# Stepwise mutation of a nanobody against a La-type RNA-binding domain

The target was the HTH La-type RNA-binding domain of the La-related protein 7 homolog from Euplotes aediculatus.

Target sequence: SKSPSLTIPKLQKQLEFYFSDANLYNDSFLRKLVLKSGEQRVEIETLLMFKKIRSLLKEHYGENYLILKANNDEYIKFICECVKGSRYIRLTKDKLAIKRKKKFDNRT

Starting nanobody (VHH, numbered sequentially): EVQLVESGGGVVQPGGSLRLSCAASGFTSDGLLHYWYRQAAGIERELIASILGDGDKDYVKSVKGRFTISRDNSENTMYLQMNSLRAEDTGLYYCAKKEFRLFGSRGPSRRRTDYWGQGTLVTVSS

The predicted pose of the binder on its target:
């Protein structure tokens, strides 16, 4: 059965993976986004373009997905809920972007 | 200059079909999100269909199965095929495009940019 809480942990885990050392060393696109900002922040609106993120949002919202996509603020609020409690990632003060709790060190 | 120009609207009987076109020009990136909206008299604009850069399509329940959004990347044109039209489909139809700015020459810009056409009228009557 589905409940609202089932998507939250799945989305948190997916976001933690994206920001993991392993993923950032292997995913040059996301690594460039992290490194181009002095804060090492990635905008939540950018994450909405990832297929896995959209798939999880579609799973959660069902028939309401298209309407909510046009109102990105609702998706942003939901992503913020999914970040809360993570040991690895956090929200920026404006709640529009995600950062790692530890800075990414790109020295290899 | 960034432009979106809709065409293909007209008068049609219930059960009929129309194909709307949206020609886009002046964009510096292939759009990530492309939308069709409609607006009936006295009502707020309603998002009815979307297509993403990877081809992913979504529809509101009231048009699903009757309308098909598509895109011709070689001509930078988006289409809305409307079949089995009903009186309640009457309205002004707009295409729209959203772009996210990831980087800029003077630093990153967080601002989302929405672009709209002028609309094309669809009348389903009698």
């Amino acid at each position: 059965s589905k409940s609202p809480s089932l998507t939250i942990p799945k989305l948190q885990k997916q976001l933690e993976f994206y920001f993991s050392d392993a993923n950032l060393y292997n995913d040059s696109f996301l690594r460039k986004l992290v490194l181009k900002s002095g804060e090492q922040r990635v905008e939540i609106e950018t994450l909405l373009m990832f297929k896995k993120i959209r798939s999880l949002l579609k799973e959660h919202y069902g028939e309401n997905y298209l309407i909510l996509k046009a109102n990105n603020d609702e998706y942003i609020k939901f992503i913020c809920e999914c970040v809360k409690g993570s040991r690895y990632i956090r929200l920026t003060k404006d709640k529009l972007a995600i950062k790692r709790k530890k800075k990414f060190d790109n020295r290899t | 200059e960034v432009q979106l120009v809709e065409s293909g609207g007209g008068v049609v009987q219930p059960g009929g079909s129309l194909r709307l076109s949206c020609a886009a020009s002046g964009f510096t990136s292939d759009g990530l999100l492309h939308y069709w909206y409609r607006q009936a008299a006295g009502i707020e604009r309603e998002l009815i269909a979307s297509i993403l850069g990877d081809g992913d399509k979504d529809y509101v329940k009231s048009v699903k199965g009757r309308f098909t959004i598509s895109r011709d990347n070689s001509e930078n044109t988006m289409y809305l095929q409307m079949n089995s039209l009903r009186a309640e489909d009457t309205g002004l139809y707009y295409c729209a495009k959203k772009e996210f700015r990831l980087f800029g020459s003077r630093g990153p810009s967080r601002r989302r940019t929405d672009y709209w056409g002028q609309g094309t009228l669809v009348t389903v009557s009698s």

All structures and binding outcomes described here came from computational prediction, and none was measured.

## 1. S50R

The framework mutation S50R reduced predicted binding relative to the starting design. Binder Ser50 had hydrogen-bonded to target Lys69, whereas the mutant could not be placed reliably. A long, positive side chain probably suited this spot beside a lysine poorly.

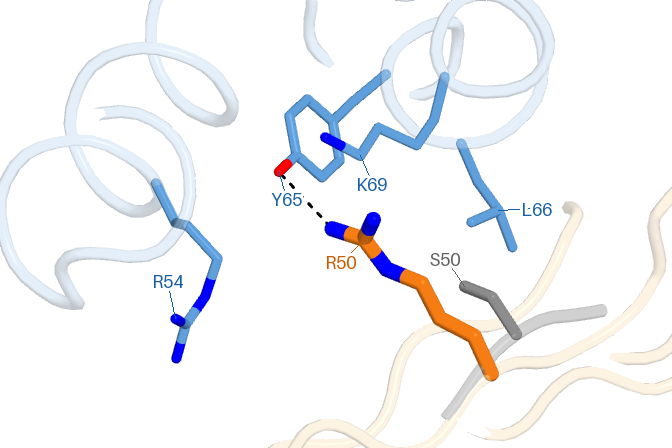
S50R near target Arg54, Tyr65, Leu66 and Lys69, with the old side chain gray, the new one orange and target residues blue. Each close-up shows one of several predicted models, with close polar atoms joined by dashes; the text goes by what most predictions agree on, which may be fewer bonds.

## 2. L52Y, D54Q and D58E

Predicted affinity fell when CDR2 received L52Y, D54Q and D58E. Binder Leu52 had rested against target Arg54 and Lys69, while binder Asp54 and Asp58 had formed salt bridges with target Arg54 and Lys58, respectively. No dependable complex emerged. Added bulk or the lost charge could have been responsible, but the effects were not separable.

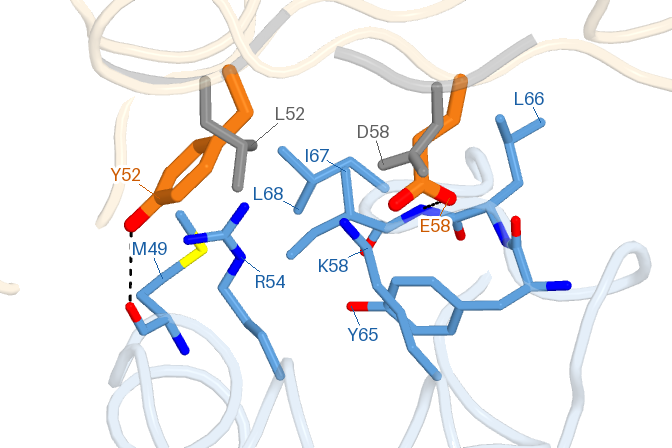
D58E and L52Y, with target residues including Arg54, Lys58, Tyr65 and Leu66.

## 3. D56W

The CDR2 mutant D56W underperformed in silico. Binder Asp56 had paired with both Arg54 and Lys58 of the target, which a bulky, neutral tryptophan cannot do. That loss was a plausible cause, although the mutant's placement was too uncertain to inspect.

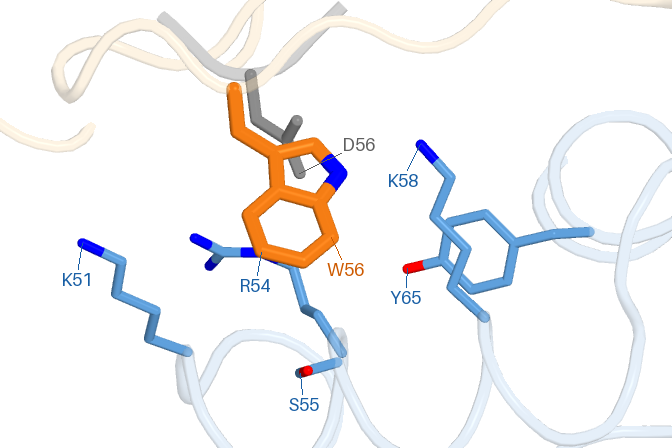
D56W beside target Lys51, Arg54, Lys58 and Tyr65.

## 4. G31F

With G31F in CDR1, predicted affinity rose, and the mutant replaced the starting design as the current lead. Binder Gly31 had made no persistent contact, whereas Phe31 lay against target Met49. Covering this hydrophobic side chain with an aromatic ring apparently outweighed a lost contact between binder Leu47 and target Ala70.

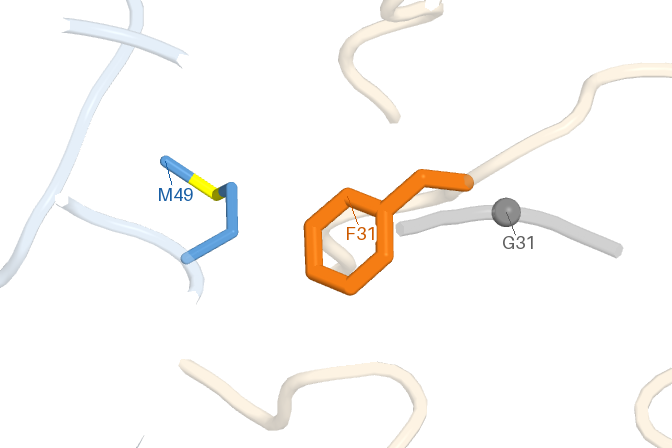
G31F at target Met49, with the old binder superimposed on the new pose.

## 5. L33V

L33V in CDR1 left predicted binding essentially unchanged and was not kept. Binder Leu33 had lacked a stable partner, and Val33 reached target Met49 in a shifted pose. Losses elsewhere, including the salt bridge from binder Lys61 to target Glu63, may have cancelled the gain.

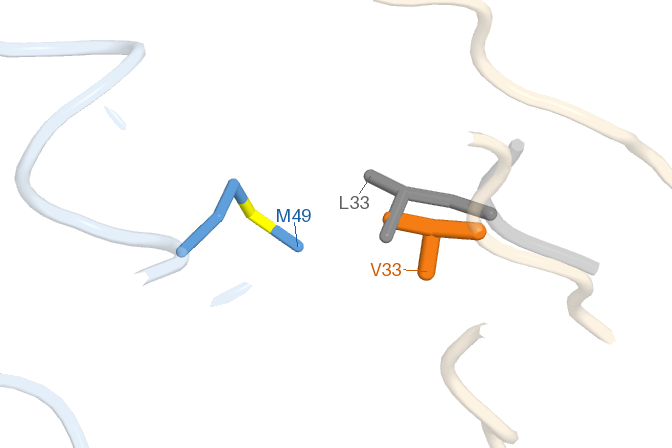
L33V next to target Met49.

## 6. D56E

The D56E mutant probably underperformed the current lead in silico. The longer glutamate retained the salt bridges to target Arg54 and Lys58, added one to Lys69 and hydrogen-bonded to Tyr65. However, the binder moved, and its Phe100 and Phe103 lost contact with target Glu45 and Lys36, respectively. Extra local bonds thus did not ensure a better interface.

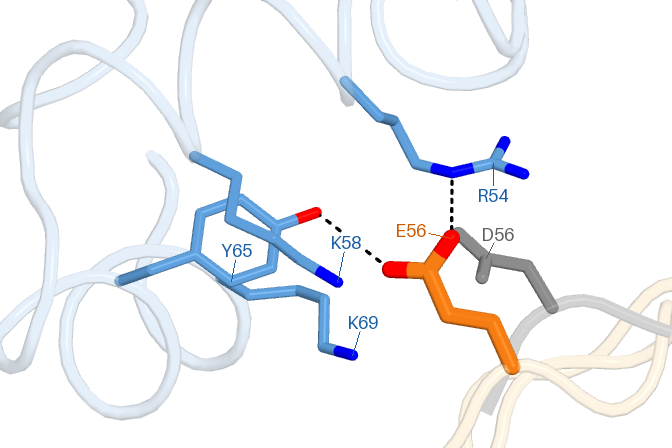
D56E among target Arg54, Lys58, Tyr65 and Lys69.

## 7. D56A

Predicted binding was probably reduced by D56A. Both salt bridges of binder Asp56 disappeared, the pose changed, and alanine only grazed target Arg54. Together with the tryptophan result, this suggested that the basic patch favored an acidic partner here.

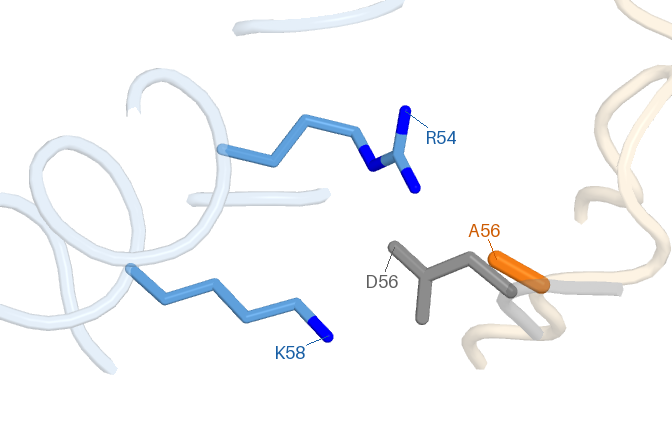
D56A facing target Arg54 and Lys58.

## 8. K98R

K98R in CDR3 performed about as well as the current lead in silico and was not adopted. Arginine preserved the hydrogen bond to the backbone of target Ala70 but lacked the lysine's salt bridge to target Glu45. As the binder repositioned, it gained packing at target Phe29 and Leu66 and lost some at Glu45 and Lys36, apparently an even trade.

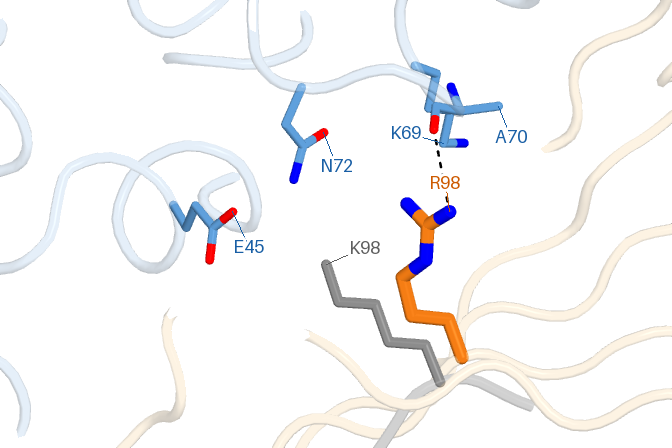
K98R with target Glu45, Lys69, Ala70 and Asn72.

## 9. R112S

Predicted binding was improved by R112S in CDR3, which joined G31F in the current lead. Binder Arg112 had formed a salt bridge with target Asp73. Ser112 instead hydrogen-bonded to target Glu45 through both backbone and side chain. Binder Arg111 also paired with that glutamate, and binder Pro108 met target Lys36. The small serine may have let the loop settle closer, even though binder Arg110 now approached the like-charged target Arg41.

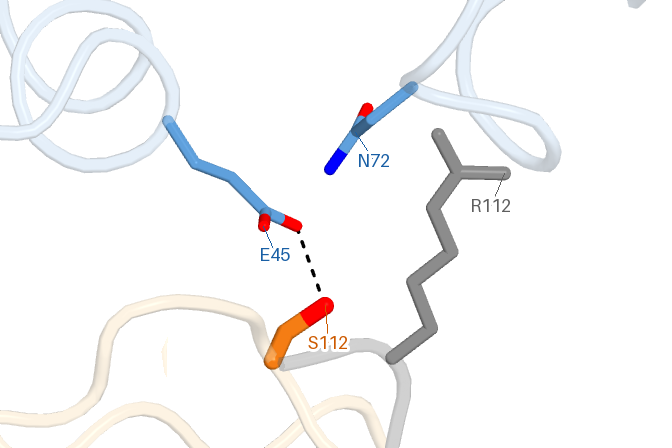
R112S near target Glu45 and Asn72, with the old binder overlaid on the new pose.

## 10. D54T, L102S and R110Y

On combining D54T, L102S and R110Y, predicted affinity fell sharply, and no trustworthy pose was obtained. The mutations removed the charges that had paired binder Asp54 with target Arg54 and binder Arg110 with target Asp94. They also removed the leucine covering target Phe29, Thr46 and Met49. Disturbing these separate anchors together probably explained the size of the drop.

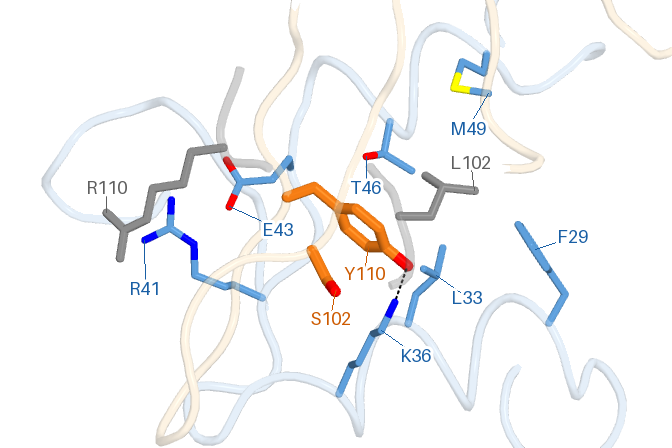
R110Y and L102S, with target residues including Phe29, Arg41, Glu43 and Met49.

## 11. L52V

Introduced alone, L52V reduced predicted binding. Binder Leu52 had lain along target Arg54 and Lys69, while the shorter valine contacted target Ile67 instead. Nearby binder Asp54 lost its contact with target Lys51 and its salt bridge to Arg54, so the cost may have come from disturbing CDR2 more widely in this background.

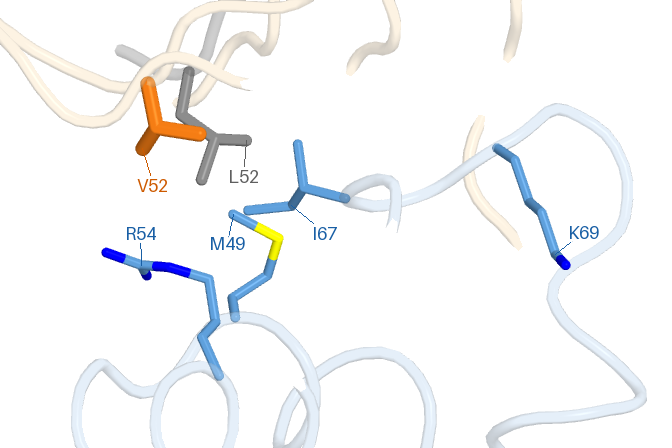
L52V amid target Met49, Arg54, Ile67 and Lys69.

## 12. S112K

The S112K mutant underperformed the current lead in silico. Lysine formed a salt bridge with target Glu45 in place of the serine's hydrogen bonds, but the pose shifted and binder Pro108 left target Lys36. As with arginine, a long basic residue seemed to fit less well than serine, despite the acidic neighbor.

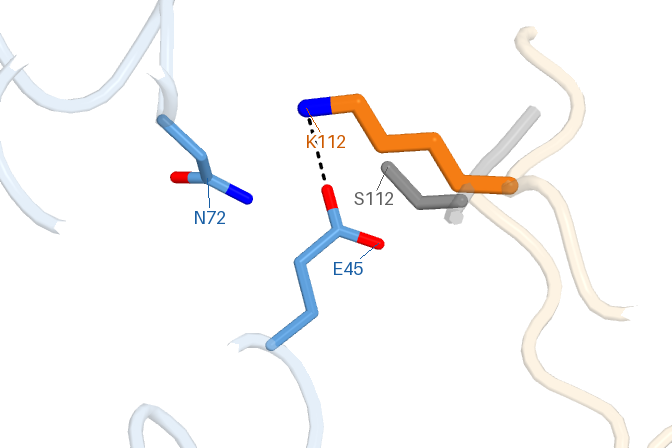
S112K beside target Glu45 and Asn72.

## 13. L102S

Predicted affinity fell with L102S on its own. Binder Leu102 in CDR3 had packed against target Phe29, Thr46 and Met49, whereas serine merely brushed target Phe29, Leu33 and Met49. A small polar group presumably covered this hydrophobic patch poorly. The decline was milder than in step 10, suggesting that the other mutations there had also mattered.

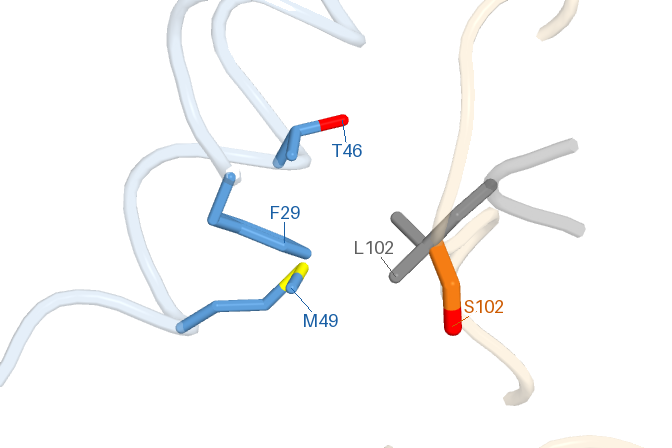
L102S opposite target Phe29, Thr46 and Met49.

## 14. L32N, L102F and F103P

Together, L32N, L102F and F103P reduced predicted binding. Binder position 32 had no lasting contact before or after. Binder Phe102 reached target Phe29 and Leu33 but gave up Thr46 and Met49. Binder Pro103 touched target Ser37, whereas the former phenylalanine had covered target Phe29, Lys32 and Leu33. Poorer hydrophobic coverage was a likely cause, though no single mutation could be blamed.

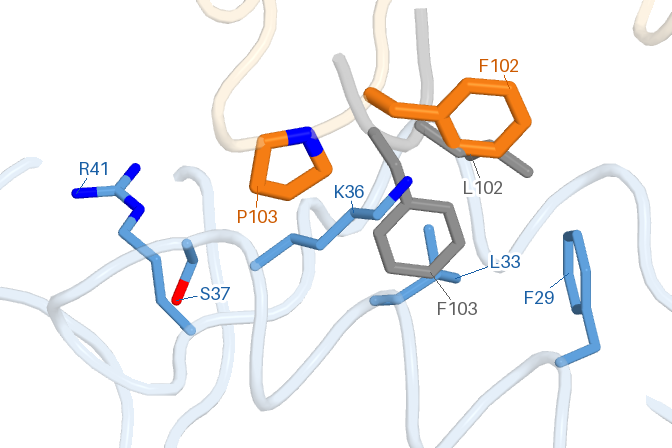
F103P and L102F near target Phe29, Leu33 and Ser37, with the old binder superimposed on the new pose.

## 15. L32Y, L52V and K98R

The combination of L32Y, L52V and K98R outperformed the current lead in silico, and all three were carried forward. Binder Lys98 had by now been only loosely engaged, but Arg98 hydrogen-bonded to target Asn72 and to the backbone of Lys69 and Ala70, as arginine's multiple donors allow. Binder Val52 kept contact with target Arg54, and binder Tyr32 had no regular partner.

On earlier leads, L52V alone had lowered predicted affinity and K98R alone had been neutral. The benefit could therefore have reflected the combination, the changed background or an indirect effect of the tyrosine.

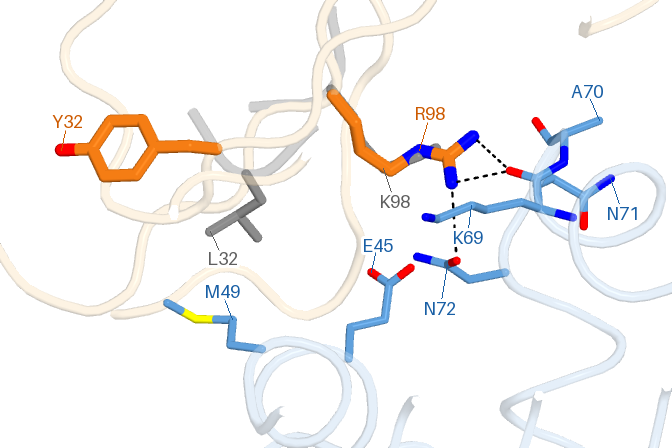
K98R and L32Y, with target residues including Met49, Lys69, Ala70 and Asn72.

## 16. Y59F

Predicted affinity held roughly steady with Y59F in CDR2, and the current lead was retained. Both rings only skimmed target Leu66, so the hydroxyl group appeared to matter little.

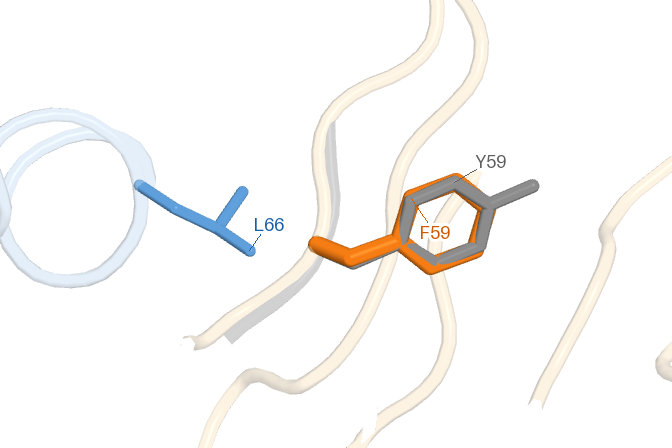
Y59F alongside target Leu66.

## 17. V52L, F100I and R110P

V52L, F100I and R110P together left predicted binding about the same and were not kept. Binder Leu52 regained target Lys69, while binder Ile100 lost most of the phenylalanine's packing against target Glu43, Glu45 and Thr46. Binder Pro110 contacted target Glu43 and removed a positive charge from beside target Arg41. These effects may have offset one another.

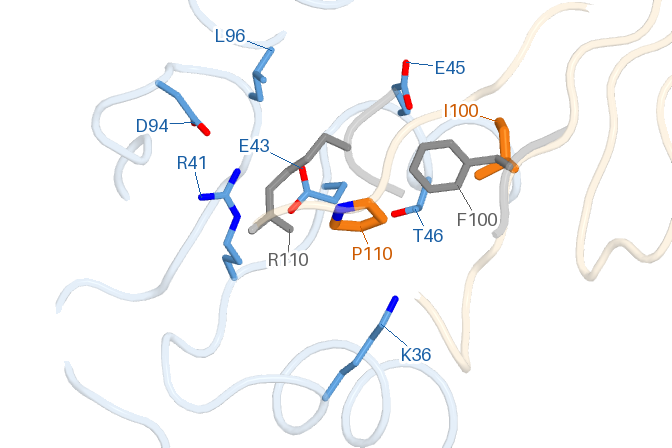
R110P and F100I, with target residues including Arg41, Glu43, Glu45 and Thr46.

## 18. D56E

Repeated on the newer lead, D56E made no appreciable difference to predicted affinity, and aspartate stayed. Either acid formed salt bridges with target Arg54 and Lys58. Considered with steps 3, 6 and 7, charge seemed to be the useful feature, and extra length brought no advantage.

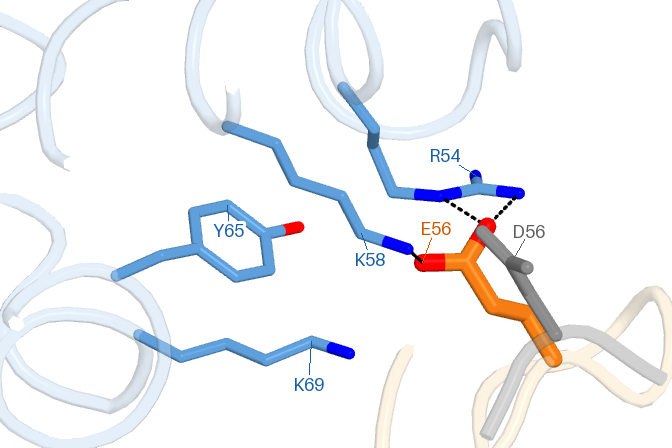
D56E near target Arg54, Lys58, Tyr65 and Lys69.

## 19. G53F

Predicted affinity rose with G53F in CDR2, and the mutation was retained. Binder Gly53 had made no consistent contact, and Phe53 itself only lightly touched target Met49. However, binder Phe31 gained target Phe50, and binder Leu33 now packed against target Met49. The new ring may have acted indirectly by helping CDR1 settle onto this hydrophobic surface.

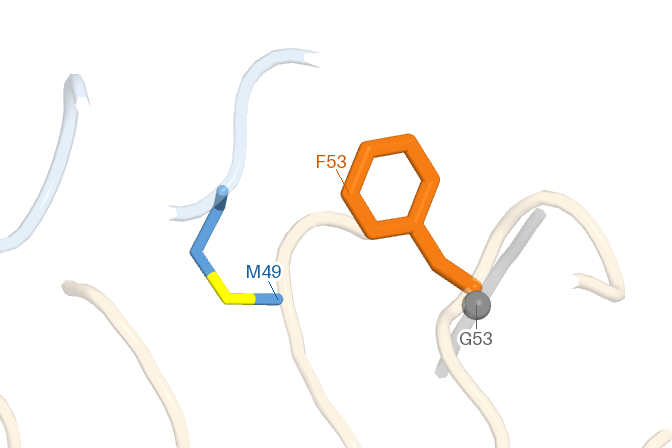
G53F close to target Met49.

## Final design and interface preferences

The best design carried G31F, L32Y, L52V, G53F, K98R and R112S. It far outperformed the starting nanobody in silico, and its interface was modelled with confidence.

Final sequence: EVQLVESGGGVVQPGGSLRLSCAASGFTSDFYLHYWYRQAAGIERELIASIVFDGDKDYVKSVKGRFTISRDNSENTMYLQMNSLRAEDTGLYYCAKREFRLFGSRGPSRRSTDYWGQGTLVTVSS

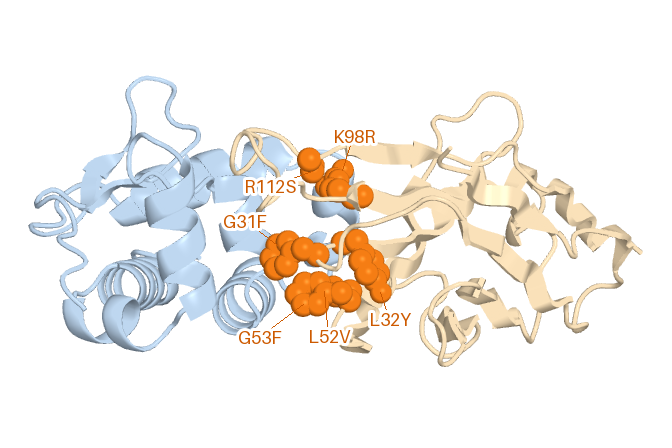
The whole final complex, with the target pale blue, the binder pale orange and side chains that differ from the start as orange spheres.

The predictions favored large hydrophobic side chains over the target patch formed by Phe29, Leu33, Met49 and Phe50. Binder Phe31, Leu33, Phe100, Leu102 and Phe103 supplied this cover, with Phe53 at its edge. The basic target residues Arg54, Lys58 and Lys69 were matched by binder aspartates at 54, 56 and 58 and by a small polar Ser50. In the binder framework, Leu47 and Val60 covered target Leu66.

In CDR3, the favored arrangement placed binder Ser112 and Arg111 at target Glu45, with binder Arg98 bonding to the backbone of target Lys69. Binder position 52 accepted leucine or valine depending on the accompanying mutations. The predictions argued against arginine at binder position 50, loss of the acid at 56, a small polar residue at 102 and long basic side chains at 112.